# A nanobody against UPF0146 protein G9464_11245

A serine in a surface loop, offering hydrogen bonds alongside a short helix, marked the site we will look at. It belonged to our target, the UPF0146 protein G9464_11245, and the binder was a nanobody. All structures and changes in binding came from computer predictions, with nothing measured at the bench.

Target sequence: MSRPSTDALAERLASYAAAVEVGIGRRTDVAAALAERGVDVTATDVHERFVPDGVAFVVDDVTDPDPAVYSGADVVYALNAPPELHRPLRDAARDAGADLLFTTLGGDPPAVPVERETLPDETLFRAADGPGSGRDRRP

Starting nanobody: QWQLVESGGGLVQAGGSLRLSCTASGFTLSSLNTGWYRQTAGNEREWVAFINPEGTTKYADSVKGRFTISRDNAKNTVYLQMNSLKPEDTAVYYCAAFVRRVGEISWGQGTPVTVSS

In silico complex, binder last:
Amino acid sequence: MSRPSTDALAERLASYAAAVEVGIGRRTDVAAALAERGVDVTATDVHERFVPDGVAFVVDDVTDPDPAVYSGADVVYALNAPPELHRPLRDAARDAGADLLFTTLGGDPPAVPVERETLPDETLFRAADGPGSGRDRRP
Amino acid sequence: QWQLVESGGGLVQAGGSLRLSCTASGFTLSSLNTGWYRQTAGNEREWVAFINPEGTTKYADSVKGRFTISRDNAKNTVYLQMNSLKPEDTAVYYCAAFVRRVGEISWGQGTPVTVSS
């Protein structure tokens, strides 16, 4: 009972070993599909949520993130991310050395630099590999 | 069965220093994301300092330049050096370790810190 976009998103994200979904809400189908494929998935939300078996859950606000949630992730992803979260998402992923992938609602333009990827019934935005993302070096 | 035990809290005057210790038993801290958190009465815990397995550290803005997190792998211990303490640093301090694959945070019982003005 998966949507074509669910299968496409899961297939696209399944190459990562560890993933964090920000703002899982009530849509758990992508996280479940990833966990079935052996991806280490941690879901976050500002509210307590039920998540499928095989998916870990942590209450976290990406605008004031706990770095322990994100460190070690290969990808941070968010579905239907509102524009005000695009920069916090990019910052959290960058600080963890992870890729950022997200979708938007209703054709909202990304608020951060992205590369566009077209999937069946979805446009997936990947944050551009810009200054500070995975390249931030500290003394 | 695993435990985190904090120590080193106490009463200190503003401008003073304390060093907190967090020792793990039953698991190895060097392979985990580890942090210090603090909580005042009636509020949620807030993260204060973070260290990952590679030794990367991060700090909350309110403590940057005053607090330092470090780890001694031989002692399986994480420290929080707190300098230039302010009354607003008064809280119960907790260490925690995040085990990604399980998605659970293991917490210590806390060590109280009081900073008098």

Numbering ran sequentially along each chain, with no antibody scheme. Every substitution was in the nanobody, and each trial was compared with the best design so far, the reference.

## The framework face and the CDR3 arginines

Trial 1 combined F50L and K58V in the framework. F50 had rested against target residues P67, A68 and S71, while K58 formed a salt bridge with the target's D95. Predicted affinity was far lower, and the nanobody could no longer be placed reliably. Losing the broad ring, the charge, or both may have been responsible.

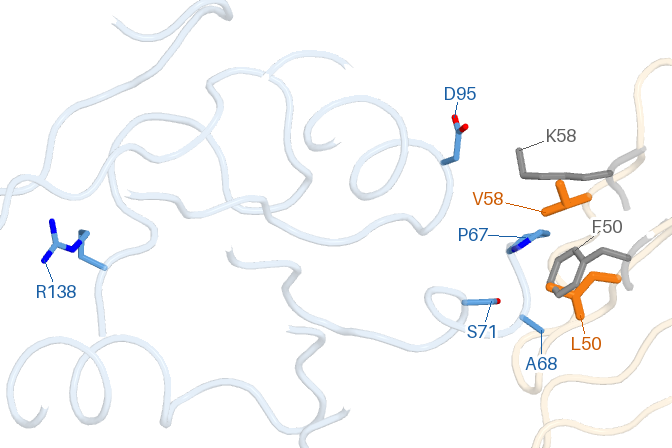
F50L and K58V near target P67, A68, S71 and D95, with old side chains gray, new ones orange and target residues blue. These views use one predicted model apiece and draw its polar contacts as dashes; the discussion ignores those that don't recur across predictions.

Trial 2 made R100L in CDR3. The arginine had touched target D40 and hydrogen-bonded to the backbone of target V69 and S71. The substitution was computed to be strongly unfavorable, leaving no dependable pose. A leucine side chain cannot donate hydrogen bonds, so those backbone links probably mattered.

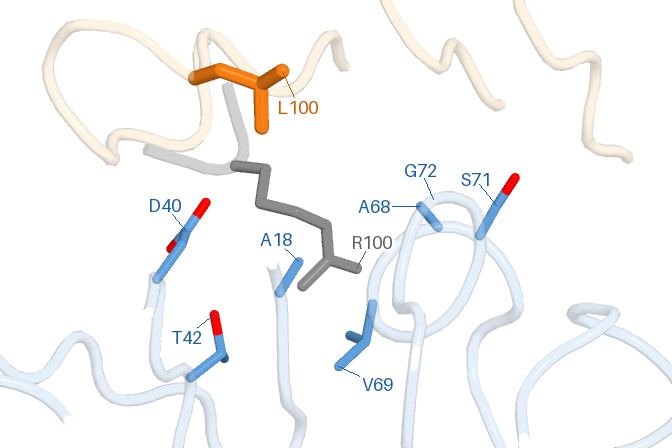
R100L overlaid on the reference pose, near target D40, V69 and S71.

Trial 3 paired K58H, at the salt bridge to target D95, with R101N, where the arginine had only grazed target D40. The variant came out far behind in the prediction, its placement uncertain. Histidine is shorter than lysine and mostly neutral, so the bridge may have suffered, though neither substitution was tested alone.

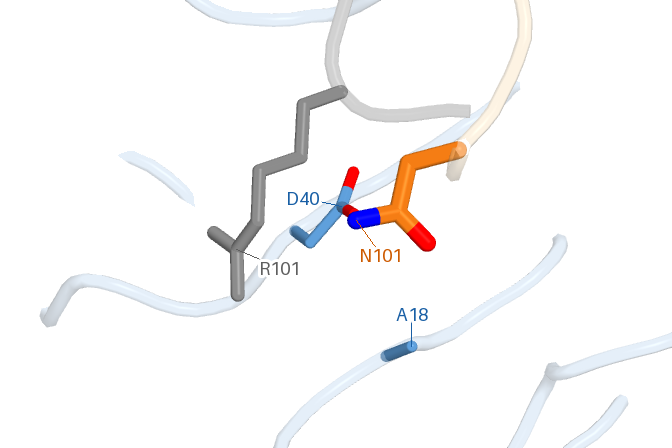
R101N overlaid on the reference pose, beside target A18 and D40.

## CDR1 and CDR3

Trial 4 introduced T28I in CDR1 and V102T in CDR3. Neither original residue had a consistent contact with the target. Predicted affinity was higher, and both substitutions entered the reference. The new side chains also lacked steady contacts, while the nanobody's R100 left target D40 and now lay against target A18 and A73. These contacts did not explain the gain.

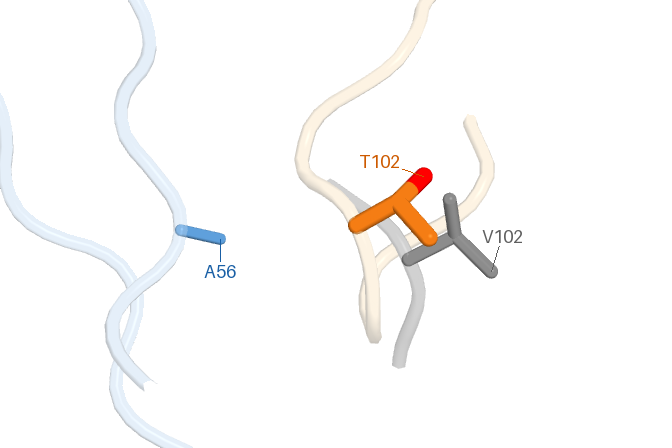
V102T with target A56.

In trial 5, N33R accompanied R100S. N33 had touched target A68 and hydrogen-bonded to the target backbone at A68 and S71; R100 bonded to it at V69 and S71. The predicted effect was strongly negative, with no trustworthy arrangement of the chains. Arginine may have been too bulky at 33, or serine too short at 100.

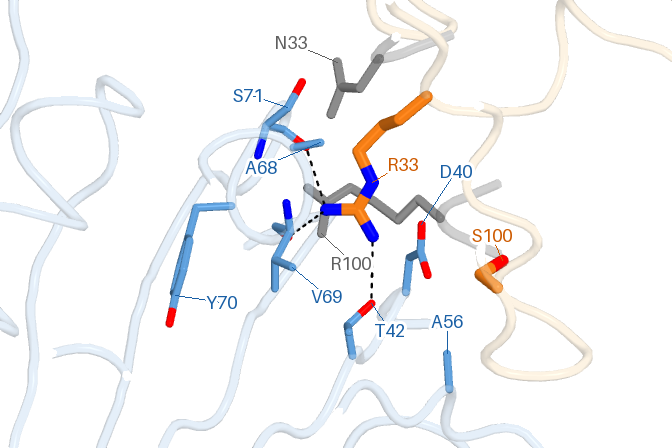
N33R and R100S with target A68, V69, Y70 and S71.

Trial 6 made F98S and R100G. F98 had brushed target V58 and A68, close to the backbone hydrogen bonds made by R100. The pair was predicted to impair binding severely, and no clear pose emerged. Removing the arginine could have sufficed, although the lost ring and a more flexible loop might have contributed.

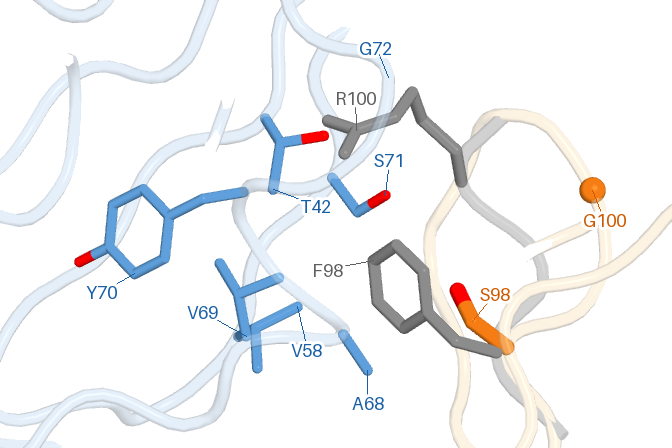
F98S and R100G overlaid on the reference pose, near target V58, A68, V69 and S71.

Trial 7 brought together I28L and F98Y. I28 had no lasting target contact, and F98 lightly touched target V58 and A68. Predicted affinity was much lower, and the new contacts could not be established. Perhaps tyrosine's hydroxyl was poorly accommodated by that nonpolar patch, but an effect through CDR1 remained possible.

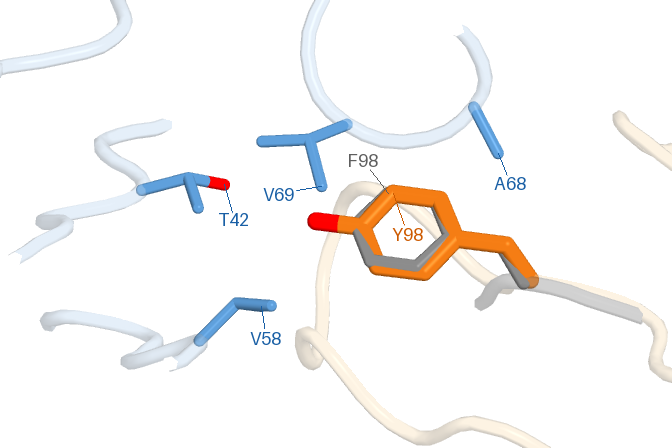
F98Y with target T42, V58, A68 and V69.

Trial 8 combined R100L with T102V. R100 had lain against target A18 and A73 while bonding to the target backbone; T102 had no regular partner. This variant came out behind in the prediction. L100 made no persistent contact, and V102 just reached target A56. Leucine's lack of a partner supported the inference that position 100 needed a long hydrogen-bond donor.

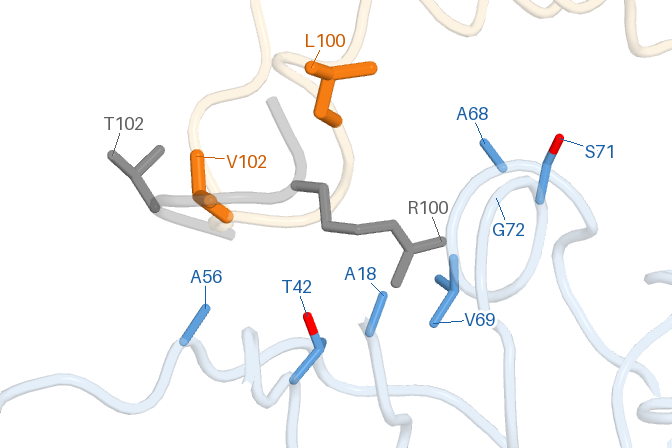
R100L and T102V with target A18, A56, V69 and S71.

Trial 9 joined F98Y to T102I, changing the ring that skimmed target V58 and A68 and a threonine without steady contacts. The combination was computed to be highly unfavorable, and its pose was unresolved. A similar result with a different companion strengthened the suspicion against tyrosine without isolating it.

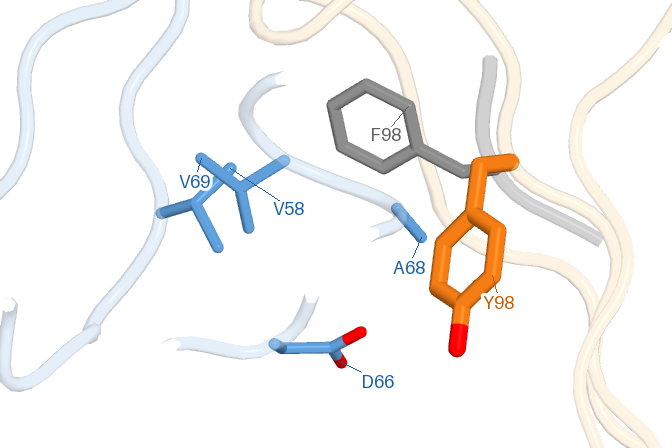
F98Y overlaid on the reference pose, near target V58, D66, A68 and V69.

## Around the target's short helix

Trial 10 made F50L and R100K. F50 had covered target P67, A68 and S71, and R100 had bonded to the target backbone at the helix's end. Predicted affinity fell sharply, with no reliable placement. Lysine kept the charge but lacked arginine's branched array of donors. That may have mattered, although F50L had also featured in a large predicted loss.

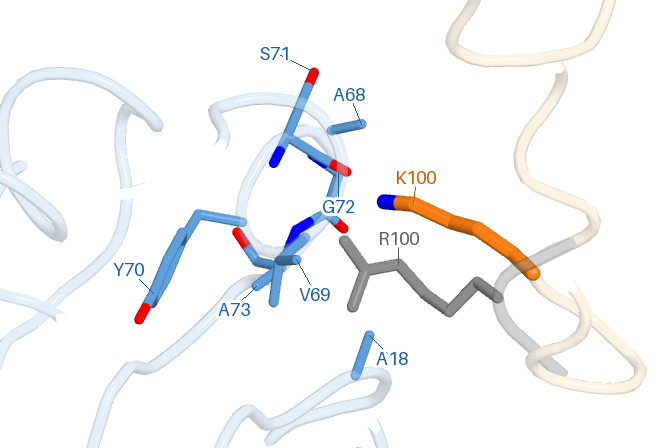
R100K overlaid on the reference pose, near target A18, V69, S71 and A73.

Trial 11 changed two rings through F50I and F98Y. The first had leaned on target P67, A68 and S71, and the second had grazed target V58 and A68. The prediction put this variant far behind and left its orientation in doubt. Branched isoleucine may have been a poor stand-in for a flat ring, but tyrosine could equally have accounted for the loss.

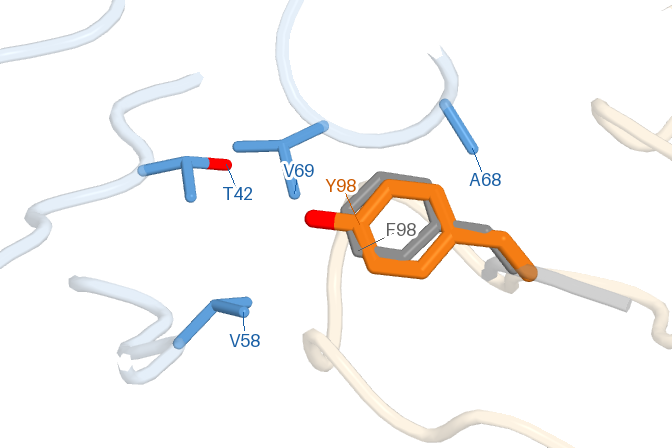
F98Y beside target T42, V58, A68 and V69.

Trial 12 paired R100W with G103L. R100 had supplied its backbone hydrogen bonds, while G103 made only glancing contact with target A56. The predicted effect was large and negative, and no convincing complex remained. Tryptophan probably could not reproduce arginine's bonding geometry, and leucine may have crowded or constrained the loop.

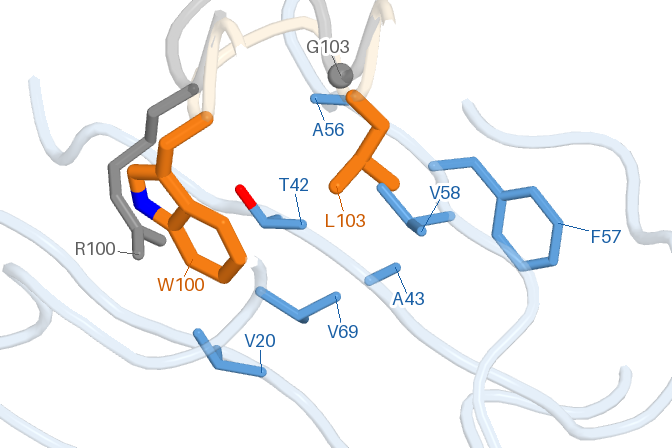
R100W and G103L overlaid on the reference pose, near target T42, A56, V58 and V69.

Trial 13 made I105F, at a CDR3 position with no sustained target contact. It was predicted to improve binding and was carried into the reference. F105 now rested against target A68. The larger ring apparently reached a nonpolar surface that isoleucine had missed, and alanine's small side chain would have allowed a close approach.

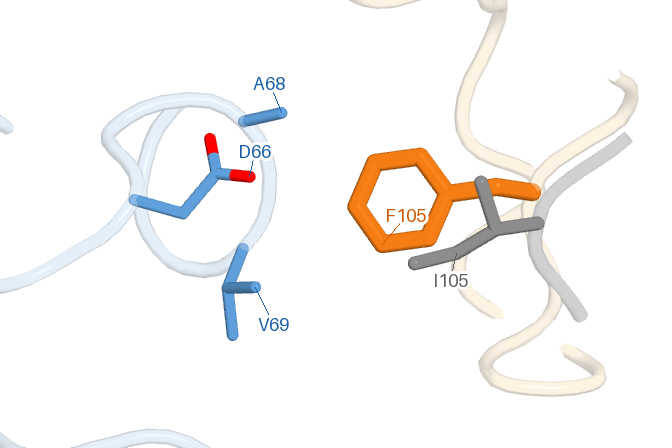
I105F with target D66, A68 and V69.

## The margins of CDR2 and CDR3

Trial 14 combined P53T in CDR2 with V99I in CDR3; neither old residue had consistently touched the target. The variant came out ahead in the prediction and became the reference. Neither new residue gained a steady contact, and the nanobody's N33 stopped packing against target S71. The contacts offered no explanation, though a change in loop shape was conceivable.

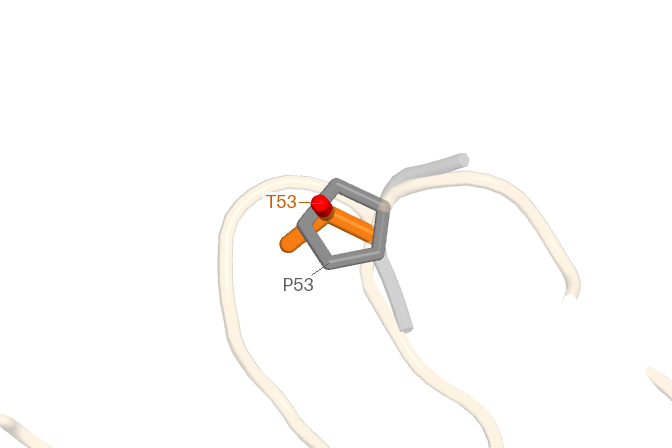
P53T, with no target residue close enough to draw.

Trial 15 made T53P, restoring proline where threonine had no steady target partner. Predicted affinity was essentially unchanged, so the reference kept T53. Proline likewise made no lasting contact. This suggested that V99I had supplied the preceding gain, presumably indirectly.

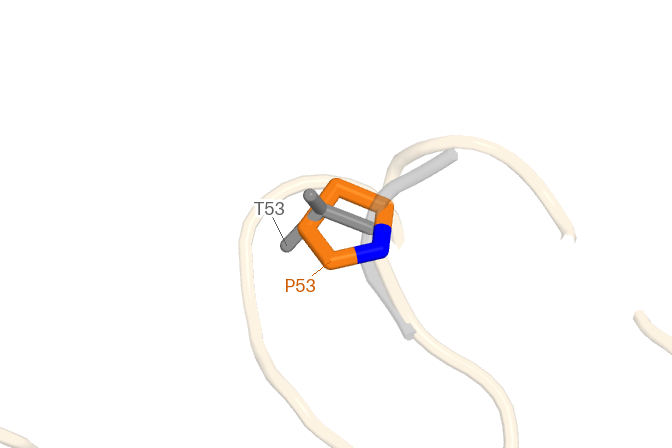
T53P, with no target residue within drawing distance.

## The interface as a whole

The best design was the one from trial 14, carrying T28I, P53T, V99I, V102T and I105F. Its predicted affinity was far higher than that of the starting nanobody, and its interface was modelled with confidence.

Final nanobody: QWQLVESGGGLVQAGGSLRLSCTASGFILSSLNTGWYRQTAGNEREWVAFINTEGTTKYADSVKGRFTISRDNAKNTVYLQMNSLKPEDTAVYYCAAFIRRTGEFSWGQGTPVTVSS

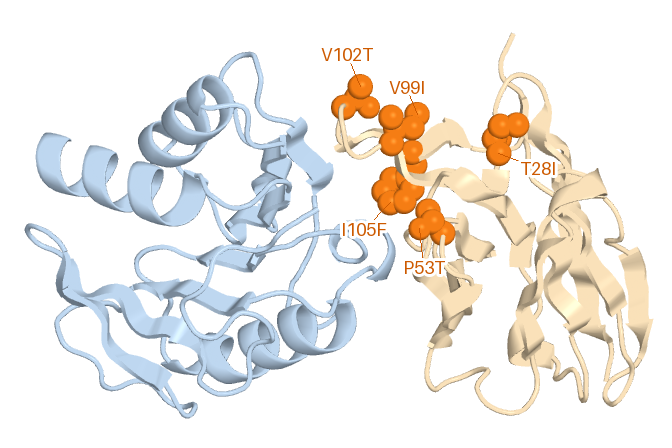
The final complex, with the target pale blue, the nanobody pale orange and side chains that differ from the start as orange spheres.

So what did this target want from a binder? The predictions favored aromatic side chains around its short helix: W47 and F50 on target P67, and F50, F98 and F105 on target A68, with F98 also reaching target V69. They favored keeping polar partners around that patch. R100 bonded to the backbone of target V69 and S71, N33 to that of target A68 and S71, N52 to target S71, and Y37 to target D66, while K58 paired with target D95. Of these nanobody residues, Y37, W47 and N52 were never varied.

Away from direct contact, the predictions favored isoleucine at 99 and the pairing of I28 with T102, while position 53 accepted proline or threonine. The clearest thing to avoid was replacing R100. Aliphatic residues at 50, serine or tyrosine at 98, and replacing N33, K58, R101 or G103 also accompanied large predicted losses, but only in paired substitutions, so those warnings were less certain.